The target is a winged helix-turn-helix transcriptional regulator from Belliella kenyensis.

Target sequence: MKSNHGHFKIQSNWISYNDTQKKILQHLFYHNQATISELVEVTGINDKTVRLYLNQFIDNEKVIDRLSDKQRDKNAKYAFKKL

Starting antibody Fv, with heavy (HC) and light (LC) chains each numbered sequentially: VH: EVQLQQSGAELVKPGASVKLSCTASGFGSSVFLMHWVKQRPEQGLEWIGRIQVKYGDTKYDPKFQGKATITADTSSNTAYLQLSSLTSEDTAVYYCARGFHMDYWGQGTTLTVSS VL: DIVLTQSQKFMSTSVGDRVSVTCKASQNIDGNLAWYQQKPGQSPKALIYSADKRASGVPDRFTGSGSGTDFTLTISNVQSEDLAEYFCQQNYGDPWTFGGGTKLEIK

Predicted starting complex, target first:
């Protein structure tokens, strides 16, 4: 997909991601959005670590958006940033 | 209504293999973890491993590497536990449990390895 | 492996009492501990996840507490149907492990 391929294909980032990070990004690519709880089921990794990776994608990599007005919304969705 | 239905009791000879099944219904999602747990009266509960039913990723307790193989069929929401080279130590009740938090458990399958 | 120790193998109590079941982890597991109830002849049932969160449909007289290495399941106002074995379980590290269980008898 054009926008997703553009974000994924800043290629040095992909090869440096671990398997869990790749699984999160692959799931979001095919399913558009997910909650923390859904990503815990996808990865088998606890919610604290899933949040850590998502925050890295949001703050450091700037490729993911958090879709919520609340700071502590457990039902918040996460999705690839639209340009 | 949600349900985990396990296959029936098995009586097998030492050295054989067996494949147990666990089918999830009523949950509304094909994206979930399924765990296998062994219970013996004197040994308590032992986690064998898990599979991500949609994606096929597995994790095992090293003690069951080479003994247990966990597979899944996403289209039927079914996970399988294959046990090989059976010995009397494999005689137990085997449970499946769904979700990262093991919120739902099957009814258990009794395996008897008779020498 | 992370070892979970339930030092009380058997406990006896009366209806209406308050009882505490303990679980000690061999290392820090943060809050990554669950409690399960297994009644005679039945499958385990989830009670508590993440140390202190009740599973769906679990009465509020079941309370989980603790973090790090020391965890407690407290049953307030014990009922006769609470006759069961109680297991702790950690999902902090692979392999996931269970405590040895605590059998609760109701007088």
């Amino acid at each position: 997909m054009k926008s997703n391929h553009g974000h994924f294909k800043i290629q040095s980032n992909w090869i440096s991601y671990n398997d869990t990070q790749k699984k999160i990004l692959q799931h979001l690519f095919y399913h558009n959005q997910a909650t923390i709880s859904e990503l815990v089921e996808v990865t088998g990794i606890n919610d604290k670590t899933v949040r850590l990776y998502l925050n890295q994608f949001i703050d450091n990599e700037k490729v993911i958006d958090r879709l919520s007005d609340k700071q502590r919304d457990k039902n918040a969705k996460y999705a690839f940033k639209k340009l | 209504e949600v349900q985990l239905q396990q296959s029936g009791a098995e009586l097998v000879k030492p050295g054989a293999s067996v494949k147990l099944s666990c089918t999830a219904s009523g949950f509304g999602s094909s994206v979930f973890l399924m765990h296998w747990v062994k219970q013996r009266p004197e040994q308590g509960l032992e986690w064998i491993g898990r599979i991500q039913v949609k994606y096929g990723d597995t994790k095992y307790d090293p003690k069951f590497q080479g003994k247990a193989t966990i597979t899944a069929d996403t289209s039927s929401n079914t996970a399988y536990l294959q046990l090989s080279s059976l010995t009397s130590e494999d005689t137990a009740v085997y449970y499946c449990a769904r979700g990262f938090h093991m919120d739902y458990w099957g009814q258990g399958t009794t395996l008897t390895v008779s020498s | 492996d992370i070892v979970l120790t339930q030092s009380q193998k058997f406990m006896s109590t009366s209806v209406g009492d308050r009882v505490s079941v303990t679980c000690k982890a061999s290392q820090n597991i943060d809050g990554n501990l669950a409690w399960y109830q297994q009644k005679p002849g039945q499958s385990p049932k989830a009670l508590i996840y993440s140390a202190d969160k009740r599973a769906s449909g679990v009465p509020d007289r079941f309370t989980g507490s603790g973090s790090g290495t020391d965890f407690t399941l407290t049953i307030s106002n014990v009922q006769s149907e609470d006759l069961a074995e109680y297991f702790c379980q950690q999902n902090y590290g692979d392999p996931w492990t269970f405590g040895g269980g605590t059998k609760l008898e109701i007088k």

The structures and binding effects below, however plausible, are computed rather than measured.

## Design 1: HC 33, 54 and 55

Problem: How does the starting antibody respond to HC L33P, K54A and Y55F?

Solution: The modelled interaction gets much weaker, and no reliable pose emerges. Originally, HC Leu33 makes a backbone hydrogen bond to target Glu41, HC Tyr55 hydrogen-bonds to target His27, and HC Lys54 grazes target His31. Proline lacks a backbone NH and phenylalanine a hydroxyl, so both bonds may be at risk.

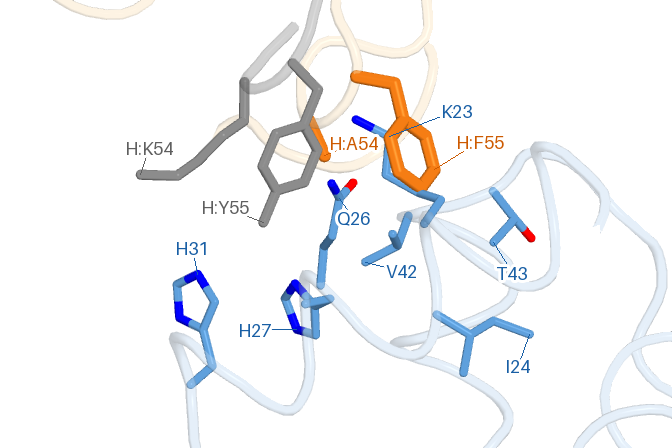
HC Y55F and K54A overlaid on the earlier pose near target His27 and His31, with old side chains gray, new ones orange and target residues blue. Here and below, any dashes link polar atoms that lie close in one sampled model; the text counts only contacts that most of the models share.

## Design 2: HC 33, 57 and 100

Problem: What do HC L33E, D57R and F100P do together?

Solution: They come out far behind in the prediction, with no dependable structure. Charge repulsion is a possible cause, since HC Glu33 would face target Glu41, and HC Arg57 would face target Lys23, formerly a salt-bridge partner. HC 100 also loses the ring that lay against the target's Gly44–Asn46 loop.

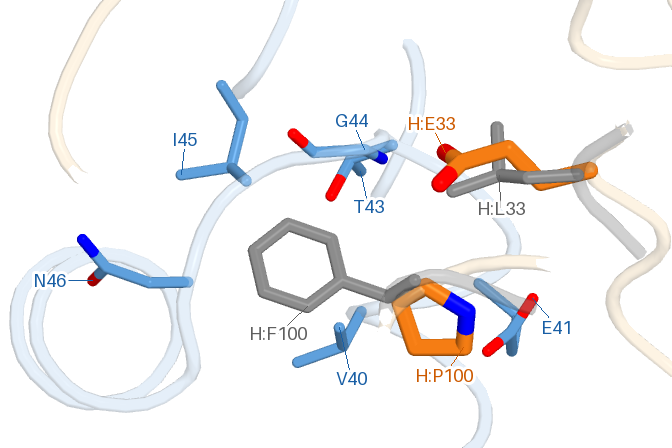
HC F100P and L33E overlaid on the earlier pose near target Glu41 and Gly44.

## Design 3: HC 31

Problem: Does the single replacement HC V31F make a difference?

Solution: The prediction is essentially unchanged. HC Val31 rests on target Val42, whereas phenylalanine reaches target His27 and His31, apparently trading one patch for another of similar value. The starting antibody remains the running best.

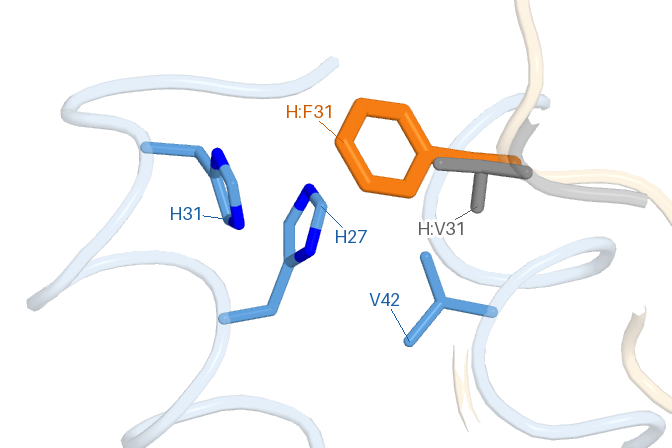
HC V31F with target His27, His31 and Val42.

## Design 4: HC 32, 33 and 54

Problem: How do HC F32L, L33T and K54N fare?

Solution: The set is computed to be highly unfavorable, and its placement is uncertain. HC Phe32 and Lys54 only brush the target, while HC Leu33 sits against target Glu41 and Gly44. The shorter threonine may fill that space poorly, though its effect is not isolated.

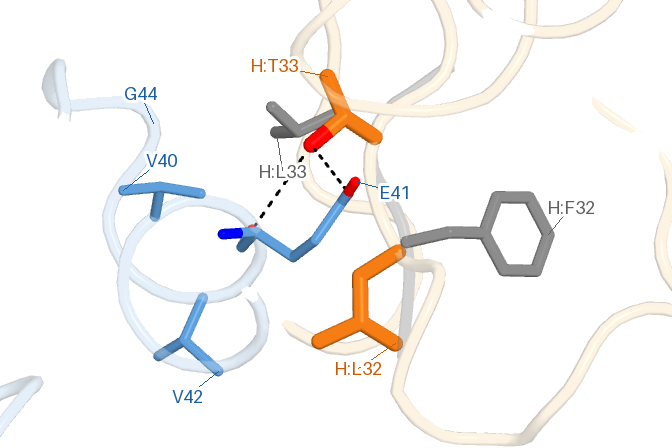
HC L33T and F32L near target Glu41 and Gly44.

## Design 5: HC 50, 57 and 99

Problem: What follows from HC R50N, D57Q and G99K?

Solution: Predicted binding weakens sharply, leaving no trustworthy pose. Asparagine may be too short to preserve the hydrogen bond from HC Arg50 to the target's Gly44 backbone, and neutral glutamine cannot keep the salt bridge to target Lys23. Lysine at HC 99 also adds bulk beside target Glu41.

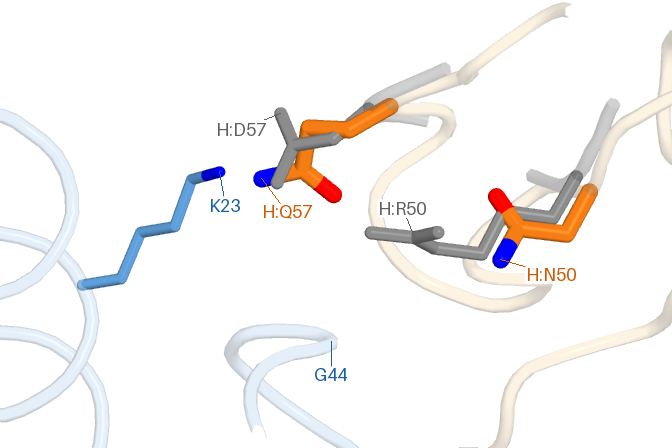
HC D57Q and R50N with target Lys23 and Gly44.

## Design 6: HC 52, 57 and 99

Problem: Where do HC Q52V, D57K and G99H land?

Solution: They land far behind in the prediction, without a settled pose. HC Gln52 hydrogen-bonds to the target's Glu41 backbone, which a valine side chain cannot do. HC Lys57 might also repel target Lys23, and HC His99 might crowd target Glu41.

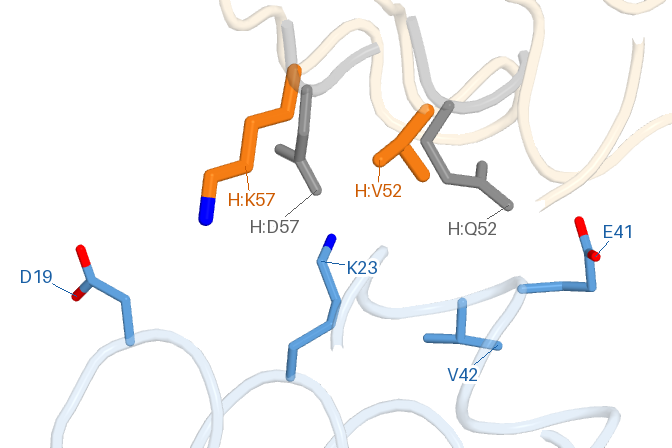
HC Q52V and D57K overlaid on the earlier pose near target Lys23, Glu41 and Val42.

## Design 7: HC 31, 57 and 103

Problem: What happens when HC V31F joins D57Y and D103K?

Solution: The modelled interaction gets stronger, making this the running best. HC Phe31 again meets target His27 and His31, while HC Tyr57 swaps the salt bridge for packing against target Lys23, whose long hydrocarbon stem can suit an aromatic ring. HC 103 has no lasting target contact before or after. Since V31F alone changed little, Tyr57 is a tempting explanation, but Lys103 or the combination could matter too.

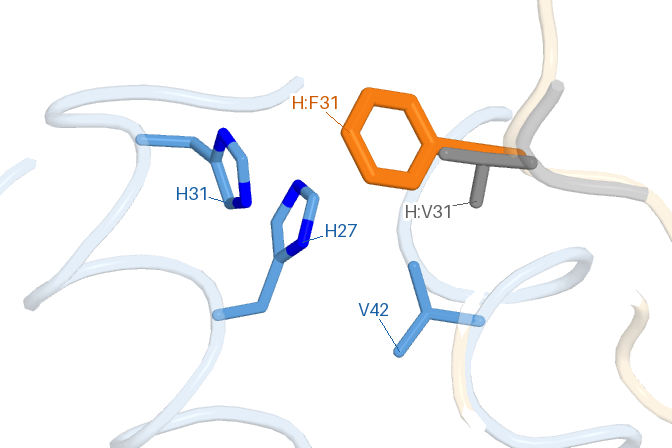
HC V31F beside target His27, His31 and Val42.

## Design 8: HC 31, 32 and 100

Problem: How does the new running best take HC F31N, F32Q and F100Q?

Solution: These replacements are computed to be strongly unfavorable, and no clear pose results. Three aromatic rings become polar amides. That probably sacrifices packing, both by HC Phe31 on the target histidines and by HC Phe100 on target Val40, Gly44, Ile45 and Asn46.

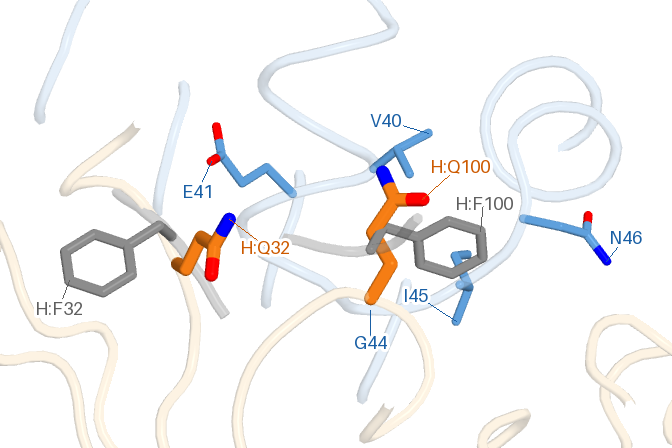
HC F100Q and F32Q near target Val40, Glu41 and Gly44–Asn46.

## Design 9: HC 31 and LC 96

Problem: What comes of pairing HC F31I with LC W96F?

Solution: The pair comes out ahead in the prediction and is carried forward. Direct contacts do not explain why: HC Ile31 only skims the target, and LC Phe96 loses tryptophan's faint touch on target Gly44. Elsewhere, LC Tyr92 gains a backbone hydrogen bond to target Asn46, so the smaller side chains may let the antibody settle differently.

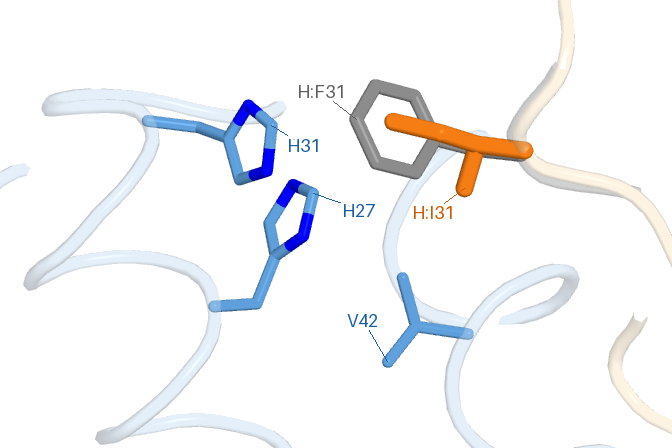
HC F31I with target His27, His31 and Val42.

## Design 10: HC 57

Problem: What does HC Y57W do alone?

Solution: It is computed to be favorable and becomes part of the running best. HC Tyr57 had been lying against target Lys23 and hydrogen-bonding to target Gln26. Tryptophan gives up that bond but spans target Lys23, Gln26 and Val42, suggesting that broader packing more than repays the loss.

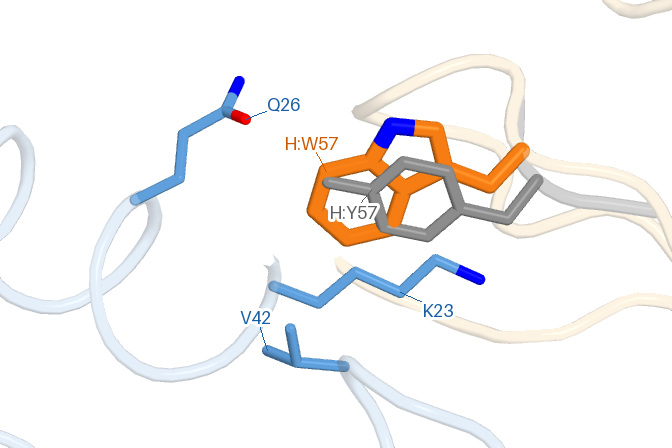
HC Y57W with target Lys23, Gln26 and Val42.

## Design 11: HC 55 and 57

Problem: How does HC Y55K fare alongside the reversal W57Y?

Solution: The modelled interaction gets far weaker, with no credible pose. Besides undoing the previous gain, this removes HC Tyr55, which hydrogen-bonds to target His27 and His31 and leans on His27. A flexible, charged lysine is probably a poor substitute for that ring and hydroxyl.

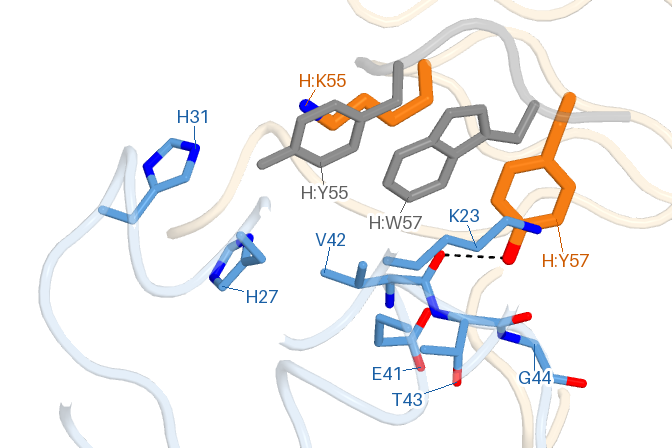
HC W57Y and Y55K near target Lys23, His27, His31 and Val42.

## Design 12: HC 32, 55 and 100

Problem: What is the effect of HC F32L, Y55N and F100I?

Solution: The design falls far behind in the prediction, and its arrangement is unresolved. HC Asn55 may not reach the target histidines, while HC Ile100, though hydrophobic, lacks the flat face that covered the target loop. No single replacement can be blamed.

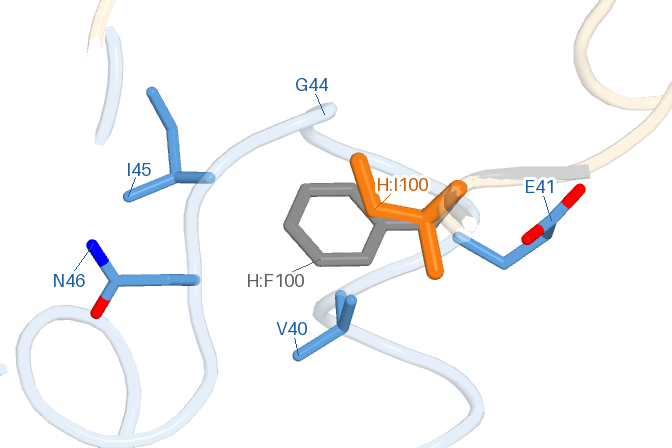
HC F100I overlaid on the earlier pose near target Val40 and Gly44–Asn46.

## Design 13: HC 33 and 57

Problem: What do HC L33R and W57V bring?

Solution: They bring a large drop in predicted binding and no convincing pose. Arginine could in principle pair with target Glu41, but may be too long for leucine's place. Valine is unlikely to match tryptophan's reach across target Lys23, Gln26 and Val42.

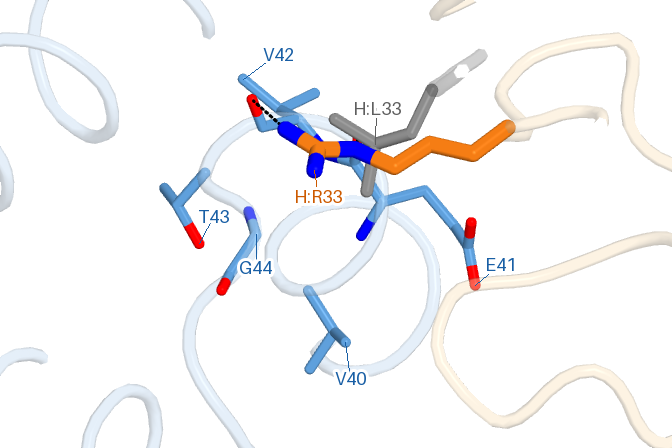
HC L33R near target Glu41 and Gly44.

## Design 14: HC 50 and 99

Problem: Which way do HC R50L and G99N move the prediction?

Solution: The pair is computed to be very unfavorable. HC Asn99 gains a hydrogen bond and packing with target Glu41, but HC Leu50 loses arginine's hold on target Gly44. HC Trp57 shifts from target Val42 to Thr43, HC Tyr55 stops packing against target His27, and LC Tyr92 loses its bond to target Asn46. The local gain seems outweighed by this wider disturbance.

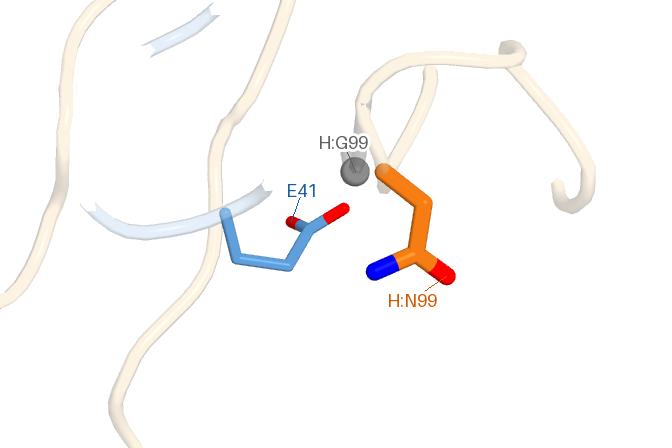
HC G99N with target Glu41.

## Design 15: HC 33

Problem: How does HC L33N compare with the running best?

Solution: The modelled interaction gets weaker. Asparagine keeps the backbone hydrogen bond to target Glu41 and adds a side-chain bond to that residue's backbone, but loses leucine's packing on target Glu41 and Gly44. Nonpolar fit appears to be worth more here than the added bond.

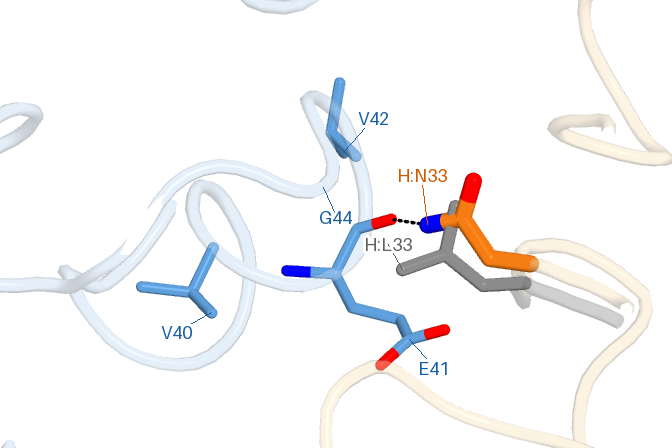
HC L33N beside target Glu41 and Gly44.

## Design 16: HC 100

Problem: What happens with HC F100G?

Solution: It comes out far behind in the prediction. The backbone hydrogen bond to target Glu41 survives, but the packing against target Val40, Gly44, Ile45 and Asn46 disappears. This lone replacement points to the ring as a major support of the interface.

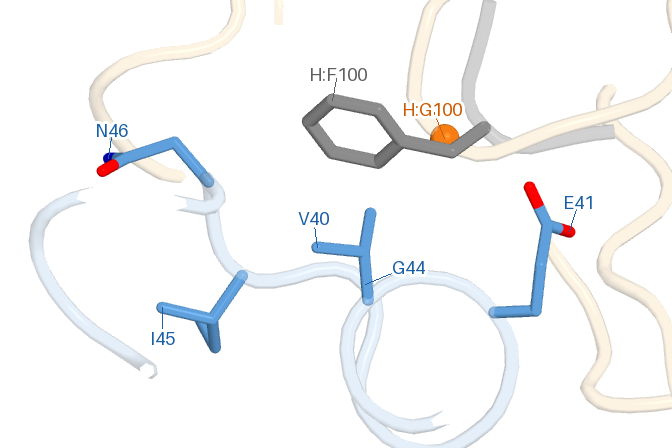
HC F100G with target Val40, Glu41 and Gly44–Asn46.

## What the predictions favor

Design 10 is the overall best, far ahead of the start in predicted binding and with a confidently modelled interface. It carries HC V31I, D57W and D103K, plus LC W96F.

Final sequence: VH: EVQLQQSGAELVKPGASVKLSCTASGFGSSIFLMHWVKQRPEQGLEWIGRIQVKYGWTKYDPKFQGKATITADTSSNTAYLQLSSLTSEDTAVYYCARGFHMKYWGQGTTLTVSS VL: DIVLTQSQKFMSTSVGDRVSVTCKASQNIDGNLAWYQQKPGQSPKALIYSADKRASGVPDRFTGSGSGTDFTLTISNVQSEDLAEYFCQQNYGDPFTFGGGTKLEIK

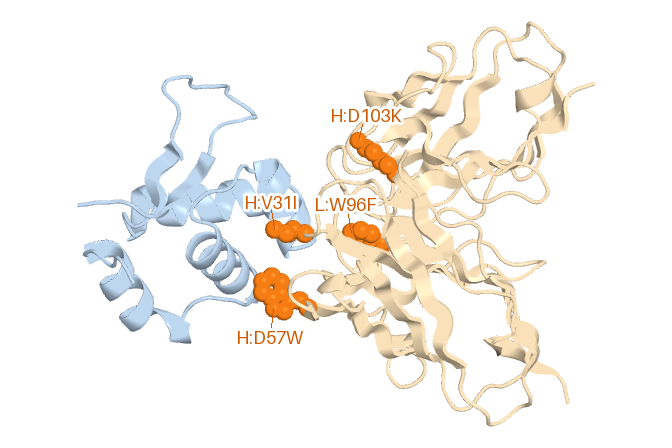
The final complex, with the target pale blue, the antibody pale orange and side chains that differ from the start as orange spheres.

Around target Glu41 and the Gly44–Asn46 loop, the predictions favor an aromatic ring at HC 100 and a nonpolar leucine at HC 33. HC Arg50 and Gln52 supply hydrogen bonds to the target backbone there. Nearby, LC Asn32 and Tyr92 engage target Asn46, and the acidic LC Asp30 pairs with target Lys48.

Along the target helix bearing Lys23, Gln26, His27 and His31, they favor a broad tryptophan at HC 57, accompanied by a hydrogen-bonding tyrosine at HC 55. HC 31 accepts several hydrophobic side chains.

The clearest things to avoid are stripping the ring from HC 100 and trading the packing at HC 33 for a polar bond. Replacing HC Arg50, Gln52 or Tyr55, enlarging HC Gly99, or placing a positive charge at HC 57 also looks unfavorable in the predictions, though each was tried only alongside other replacements.